The target is a DUF3077 domain-containing protein, or possibly one domain of it. Its binding site is a largely helical surface, rich in aliphatic side chains with polar and acidic ones among them.

Target sequence: MIKQIDTPPTTLFTLIPDISTETLLANSYETVCSVSTLLLDLSDDLTGKHRDIALAIHQLSELSVLLVGKAMDQHTPRC

The starting design is an 81-residue minibinder that meets this site with two helices.

Starting sequence: SSPAVQLLFSPASILISALSSLLPSIAARKRRRKAKAEEEEPEEEEEAEEEEEEDEKIIRKLEKIISILFKQMRLLMRAAA

Predicted starting complex, target first:
């Protein structure tokens, strides 16, 4: 038996439901995917150095999608 | 305080930092194009106004992306607390 008790929220306005780690990871994955799409769209409106930078940031967002996916794989508590 | 949740801060932080460096450069270009439009002949003024309008649209898209990432960062901070 674990004596450590789940710590309740410390403020009256923490009535927001506890968000599971699985839900956070899925939400983060969808968010980064959306950001990646928006970055690519933005780069089409840019030229020269600004476009190069936007495309580089898009590459970082693609790596972020992979990293979040890896984190989701590592967080498989039922197995 | 999950290790998986901690890993989510780095991607959001990196993307916000990179985008925050791009936004001022485009905003400065927008201000220069606005000033040029006020000083030019009618035909050049119209072209400069179109360029400024495009920069304003780009800034709005950039600000939207940054806003999405800040919202995610706030969610992660609450979940980690």
């Amino acid at each position: 038996m674990i004596k450590q008790i789940d710590t309740p929220p410390t403020t009256l306005f923490t009535l927001i439901p506890d968000i599971s780690t699985e839900t956070l990871l899925a939400n983060s994955y969808e968010t980064v995917c959306s950001v990646s799409t928006l970055l690519l769209d933005l780069s089409d409106d840019l030229t020269g150095k600004h476009r190069d930078i936007a495309l580089a940031i898009h590459q970082l967002s693609e790596l972020s999608v992979l990293l979040v996916g890896k984190a989701m794989d590592q967080h498989t508590p039922r197995c | 305080s999950s290790p998986a949740v901690q890993l989510l801060f780095s991607p959001a932080s990196i993307l916000i930092s990179a985008l925050s460096s791009l936004l001022p450069s485009i905003a400065a270009r927008k201000r220069r194009r606005k000033a040029k439009a006020e000083e030019e002949e009618p035909e050049e003024e119209e072209e400069a106004e179109e360029e400024e309008e495009e920069d304003e649209k780009i800034i709005r898209k950039l600000e939207k992306i940054i806003s999405i990432l800040f919202k995610q960062m706030r969610l992660l901070m609450r979940a980690a607390a």

All structures and binding effects here are computed predictions, not laboratory measurements. Each trial makes substitutions in the binder and is compared with the running best, initially the starting design.

Trial 1 is Ala27Lys/Gln72Asn. Ala27, in the first helix, has no steady target contact, while Gln72, in the second, hydrogen-bonds to and packs against target Ser28 and Thr31. The variant is expected to be a stronger binder, and both substitutions are kept. Asn72 hydrogen-bonds to target Asn27 and Ser28 and still touches Thr31. Nearby, binder Leu75 gains target Asn27 and binder Leu76 gains target Leu24. The shorter amide may let the helix settle closer, though Lys27, also without steady contact, could contribute.

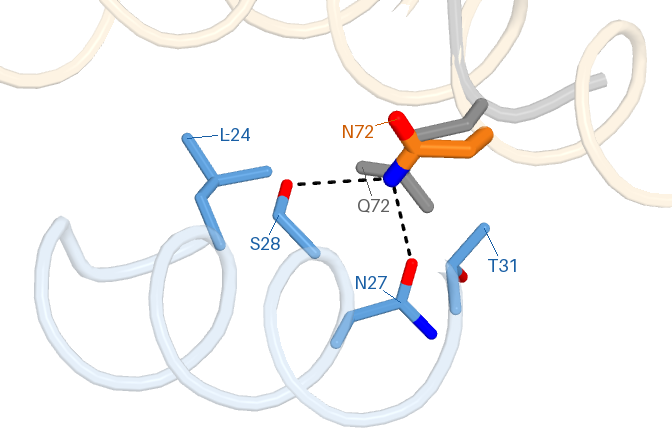
Gln72Asn beside target Asn27, Ser28 and Thr31, with the old side chain gray, the new one orange and target residues blue. Throughout, dashed lines are the polar contacts of just the one model drawn; the text goes by what most predictions agree on, which may be fewer bonds.

Trial 2, Leu15Tyr, replaces a first-helix leucine that rests on target Leu60 and Ser61. A much weaker binder is expected. Tyrosine adds packing on target Ile57 and Ser64, and hydrogen-bonds to Ser64 and the backbone of Leu60 and Ser61. Yet binder Val5 and Arg29 lose their contacts with target Leu24 and His50, suggesting that the bulky ring displaces the helix.

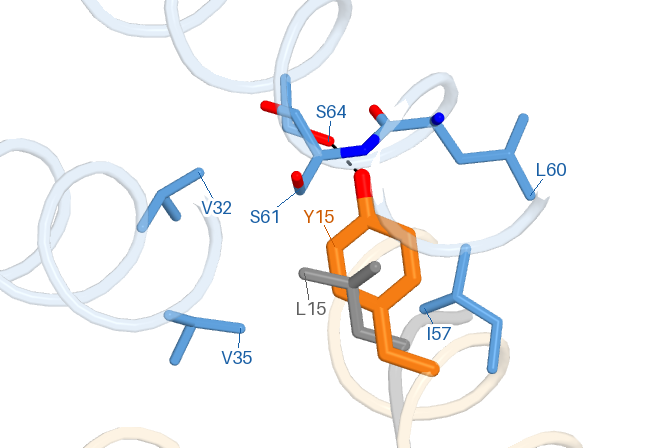
Leu15Tyr with target Ile57, Leu60, Ser61 and Ser64.

In trial 3, Asn72Glu/Leu75Lys changes the asparagine bonded to target Asn27 and Ser28, and a leucine lying against target Leu24 and Asn27. This design is expected to be a weaker binder. Glu72 keeps the bond to Ser28 and Lys75 still touches Leu24, but both lose Asn27. The patch may prefer neutral side chains.

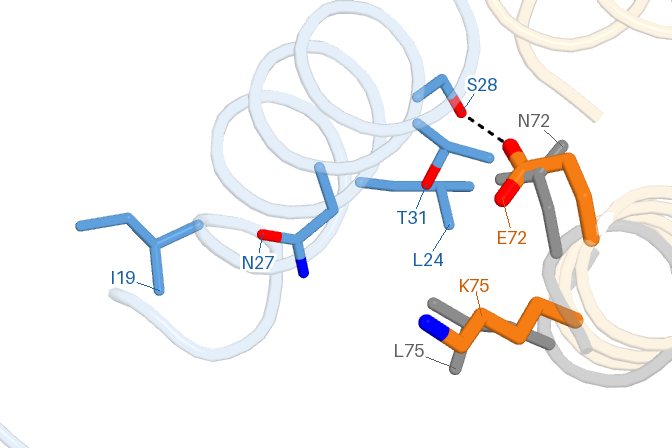
Asn72Glu/Leu75Lys near target Leu24, Asn27, Ser28 and Thr31.

Trial 4 makes Leu62Trp, where the second helix packs against target Leu42. The result is expected to be a far weaker binder. The complex cannot be modelled reliably, perhaps because the indole is too large for a space that fits leucine.

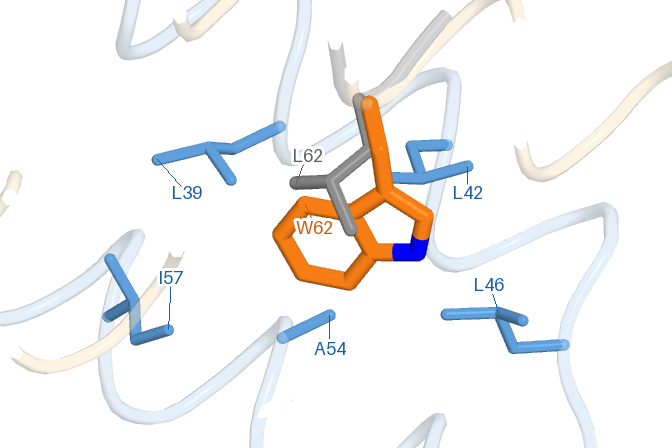
Leu62Trp with target Leu39, Leu42 and Leu46.

Trial 5, Leu15Val/Asn72Ile, alters the contact with target Leu60 and Ser61 along with the hydrogen bonds to target Asn27 and Ser28. It is expected to give a much weaker binder. Val15 only grazes target Ile57 and Leu60, and Ile72 lies against target Ser28 and Thr31 without hydrogen bonding. Shorter reach, lost polar bonds or both could be responsible.

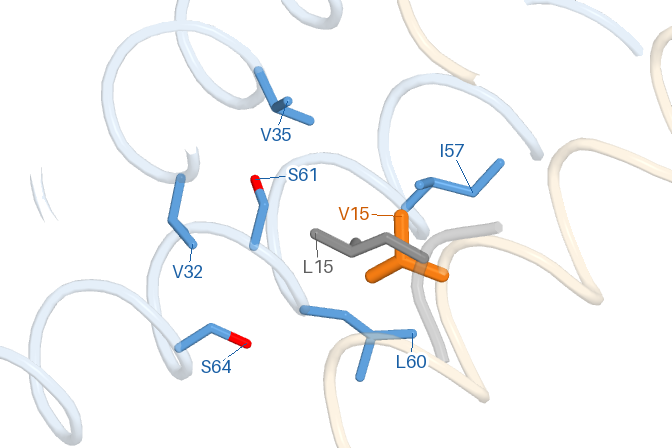
Leu15Val with target Ile57, Leu60 and Ser61.

Trial 6 is Leu19Asn/Ser25Pro, both in the first helix. Leu19 touches target Ile57, and Ser25 hydrogen-bonds to target His50. The expectation is a far weaker binder, with no dependable placement on the target. Asparagine puts a polar group against a hydrophobic partner and proline tends to break helices, so either might be the cause.

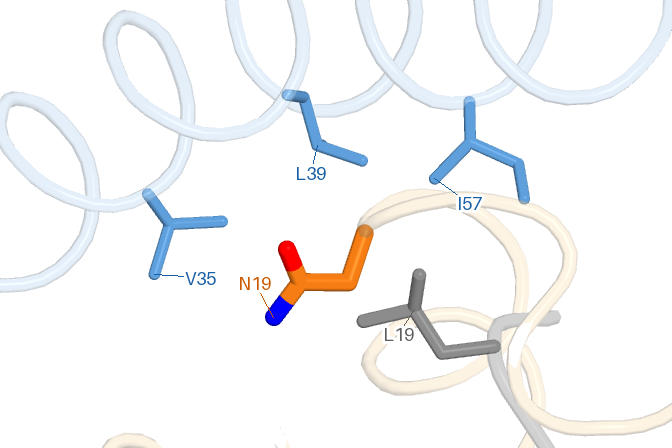
Leu19Asn, laid onto the earlier design's pose, with target Val35, Leu39 and Ile57.

Trial 7, Leu69Arg/Leu75Ile, changes second-helix leucines that meet target Val35 and target Leu24 and Asn27, respectively. The pair is expected to make a much weaker binder, and its bound position is uncertain. Burying a charge against valine is plausibly costly, although the branched Ile75 may also fit poorly.

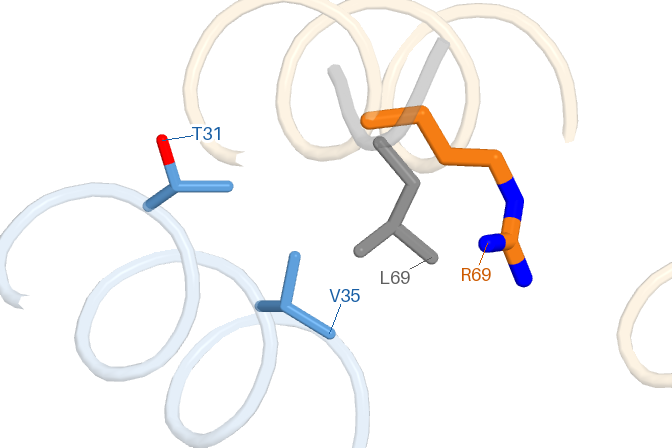
Leu69Arg, laid onto the earlier design's pose, with target Thr31 and Val35.

Trial 8 makes Glu45Lys, at a second-helix position with no steady target contact. This variant is expected to be a stronger binder and becomes the running best. Lysine has no steady contact either, so the interface does not explain the gain. It may ease repulsion within the binder's glutamate-rich stretch or with the target's acidic residues.

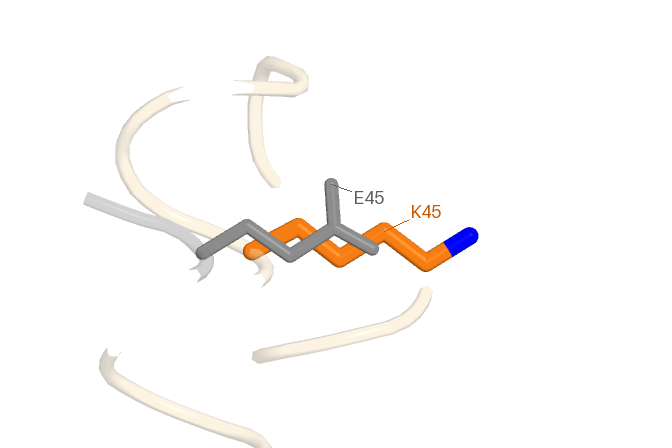
Glu45Lys, with no target residue close enough to be drawn.

Trial 9 is Leu8Gln/Leu22Glu. Leu8 nestles among target Leu24, Leu25, Ser28 and Val68, while Leu22, further along the first helix, meets target His50, Ile53 and Ala54. A far weaker binder is expected, and no reliable complex emerges. Making both residues polar probably removes hydrophobic anchoring at widely separated points.

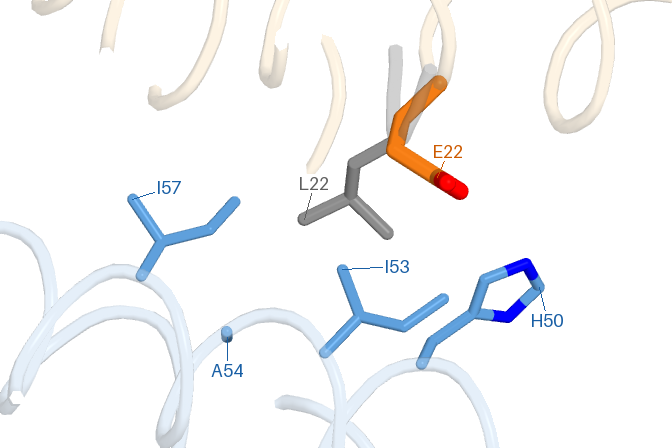
Leu22Glu with target His50, Ile53 and Ala54.

Trial 10, Leu15Ala, replaces only the leucine on target Leu60 and Ser61. The design is expected to be a much weaker binder. Alanine makes no steady contact, and binder Leu8, Leu22 and Arg29 lose target Leu24, Ala54 and His50, respectively. Since tyrosine also fares badly, this position seems to need a medium-sized hydrophobic side chain to seat the helix.

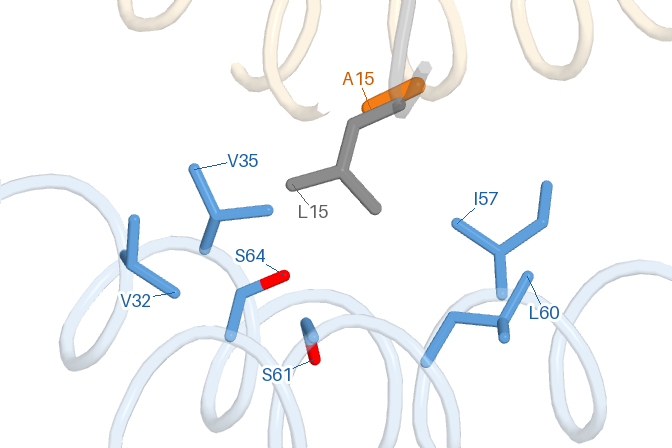
Leu15Ala with target Ile57, Leu60 and Ser61.

In trial 11, Ser25Ile replaces the serine that hydrogen-bonds to target His50. It is expected to be about as strong a binder as the running best and is not kept. Isoleucine packs against His50 instead, while binder Leu22 loses target His50 and Ala54 and binder Pro11 gains target Ser64. The hydrogen bond appears replaceable by packing.

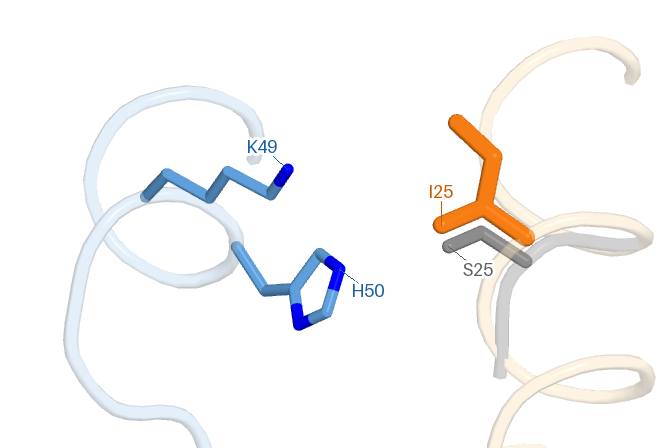
Ser25Ile with target Lys49 and His50.

Trial 12, Leu69Phe/Leu76Ile, changes leucines resting on target Val35 and Leu24, respectively. The outcome is expected to be a far weaker binder. Both new residues keep those partners, but binder Asn72 loses its bond to target Asn27, and binder Leu8 and Ala79 lose target Leu24. Shape apparently matters as well as hydrophobicity, though the substitutions cannot be judged separately.

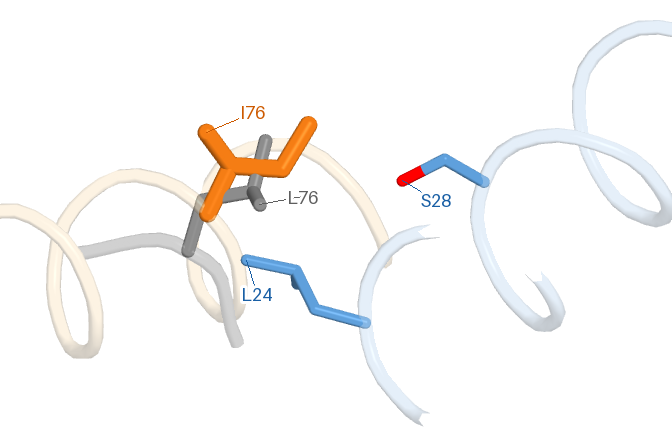
Leu76Ile with target Leu24 and Ser28.

Trial 13 is Leu22Glu/Arg29Gln. Both original residues touch target His50, and Leu22 also meets target Ile53 and Ala54. The variant is expected to be a much weaker binder. Each new side chain hydrogen-bonds to His50, but Glu22 retains packing only on Ile53. The bonds may not repay the cost of placing a carboxylate on a partly hydrophobic patch, and losing arginine could matter too.

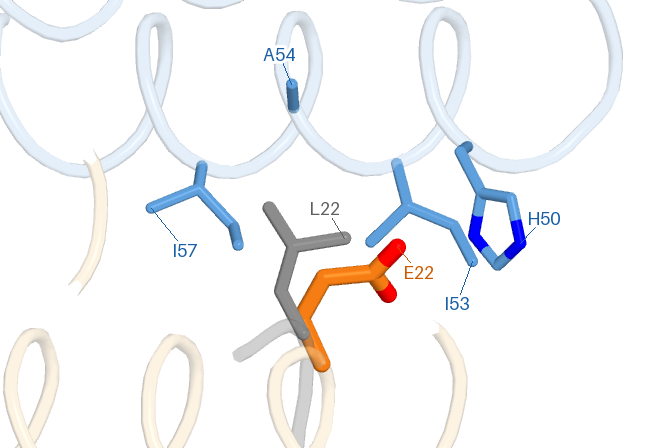
Leu22Glu with target His50, Ile53, Ala54 and Ile57.

Trial 14, Leu15Glu/Leu22Tyr, alters the leucine on target Leu60 and Ser61 and the one on target His50, Ile53 and Ala54. A far weaker binder is expected, with no trustworthy bound arrangement. Glutamate departs from the nonpolar fit that position 15 seems to need, and tyrosine may crowd position 22.

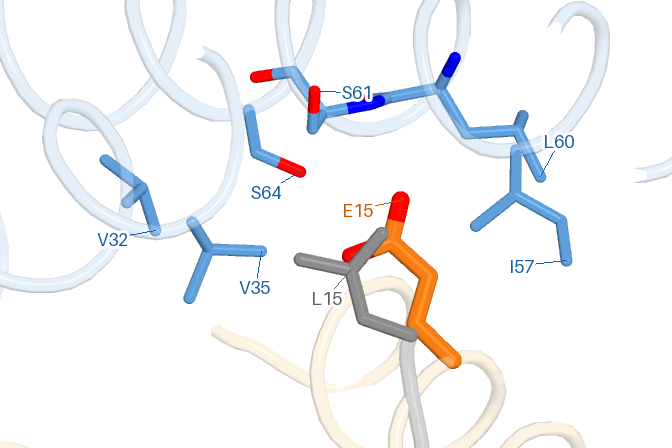
Leu15Glu, laid onto the earlier design's pose, with target Ile57, Leu60 and Ser61.

Trial 15 makes Lys61Arg, at a second-helix lysine that forms salt bridges with target Asp41 and Asp45 and lies against target Leu42. This is expected to be neither a stronger nor a weaker binder, and lysine stays. Arginine preserves all these interactions, although binder Ile58 loses target Asp45. Either long, positive side chain seems to serve.

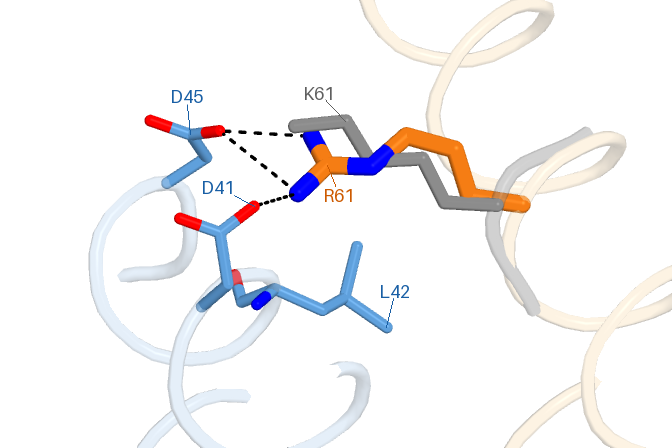
Lys61Arg with target Asp41, Leu42 and Asp45.

Trial 16 is Pro11Ile/Lys64His. Pro11, in the first helix, only brushes target Ser64 and Val68, and Lys64, in the second, grazes target Leu38. The variant is expected to be a stronger binder, and both substitutions are kept. Ile11 packs on target Ser64, His64 remains marginal, and binder Leu19 gains target Leu39 while binder Val5 loses target Leu24. Replacing proline may improve both the helix and its packing, but histidine could share the credit.

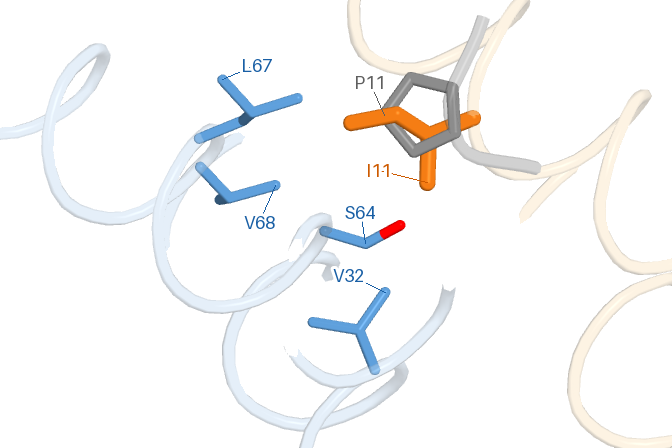
Pro11Ile with target Val32, Ser64, Leu67 and Val68.

The overall best is therefore Pro11Ile/Ala27Lys/Glu45Lys/Lys64His/Gln72Asn. It is expected to be a much stronger binder than the starting design, and its interface is modelled with confidence.

Final sequence: SSPAVQLLFSIASILISALSSLLPSIKARKRRRKAKAEEEEPEEKEEAEEEEEEDEKIIRKLEHIISILFKNMRLLMRAAA

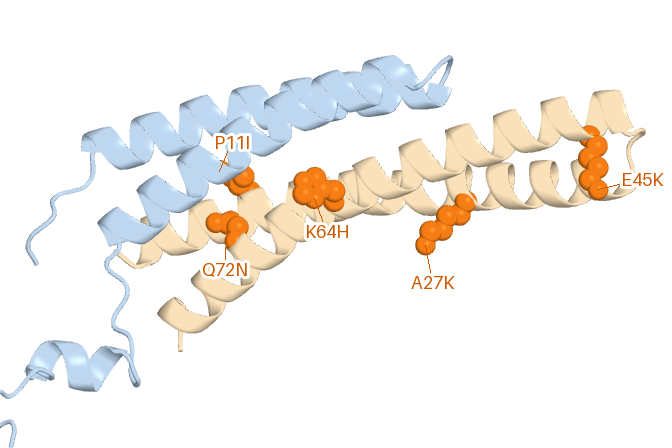
The whole final complex, with the target pale blue, the binder pale orange and side chains that differ from the start as orange spheres.

The predictions favor closely fitted aliphatic side chains on both binder helices. On the first, Leu8 covers target Leu24, Leu25 and Val68, Ile11 meets Ser64, Leu15 meets Leu60 and Ser61, Leu19 meets Leu39 and Ile57, and Leu22 meets His50 and Ile53. On the second, Ile58, Leu62, Ile65 and Leu69 follow the target from Leu46 to Val35, while Leu75 and Leu76 cover target Leu24. The evidence is clearest for leucine at binder positions 15 and 62, which were each tested alone.

Among polar contacts, the predictions favor a short neutral amide at binder position 72, facing target Asn27 and Ser28, and accept lysine or arginine at 61, facing target Asp41 and Asp45. Binder position 25 takes serine or isoleucine, and 45, away from the interface, prefers lysine to glutamate. They disfavor swapping the interface leucines for aromatic, smaller, polar or charged residues, even when the swap adds hydrogen bonds.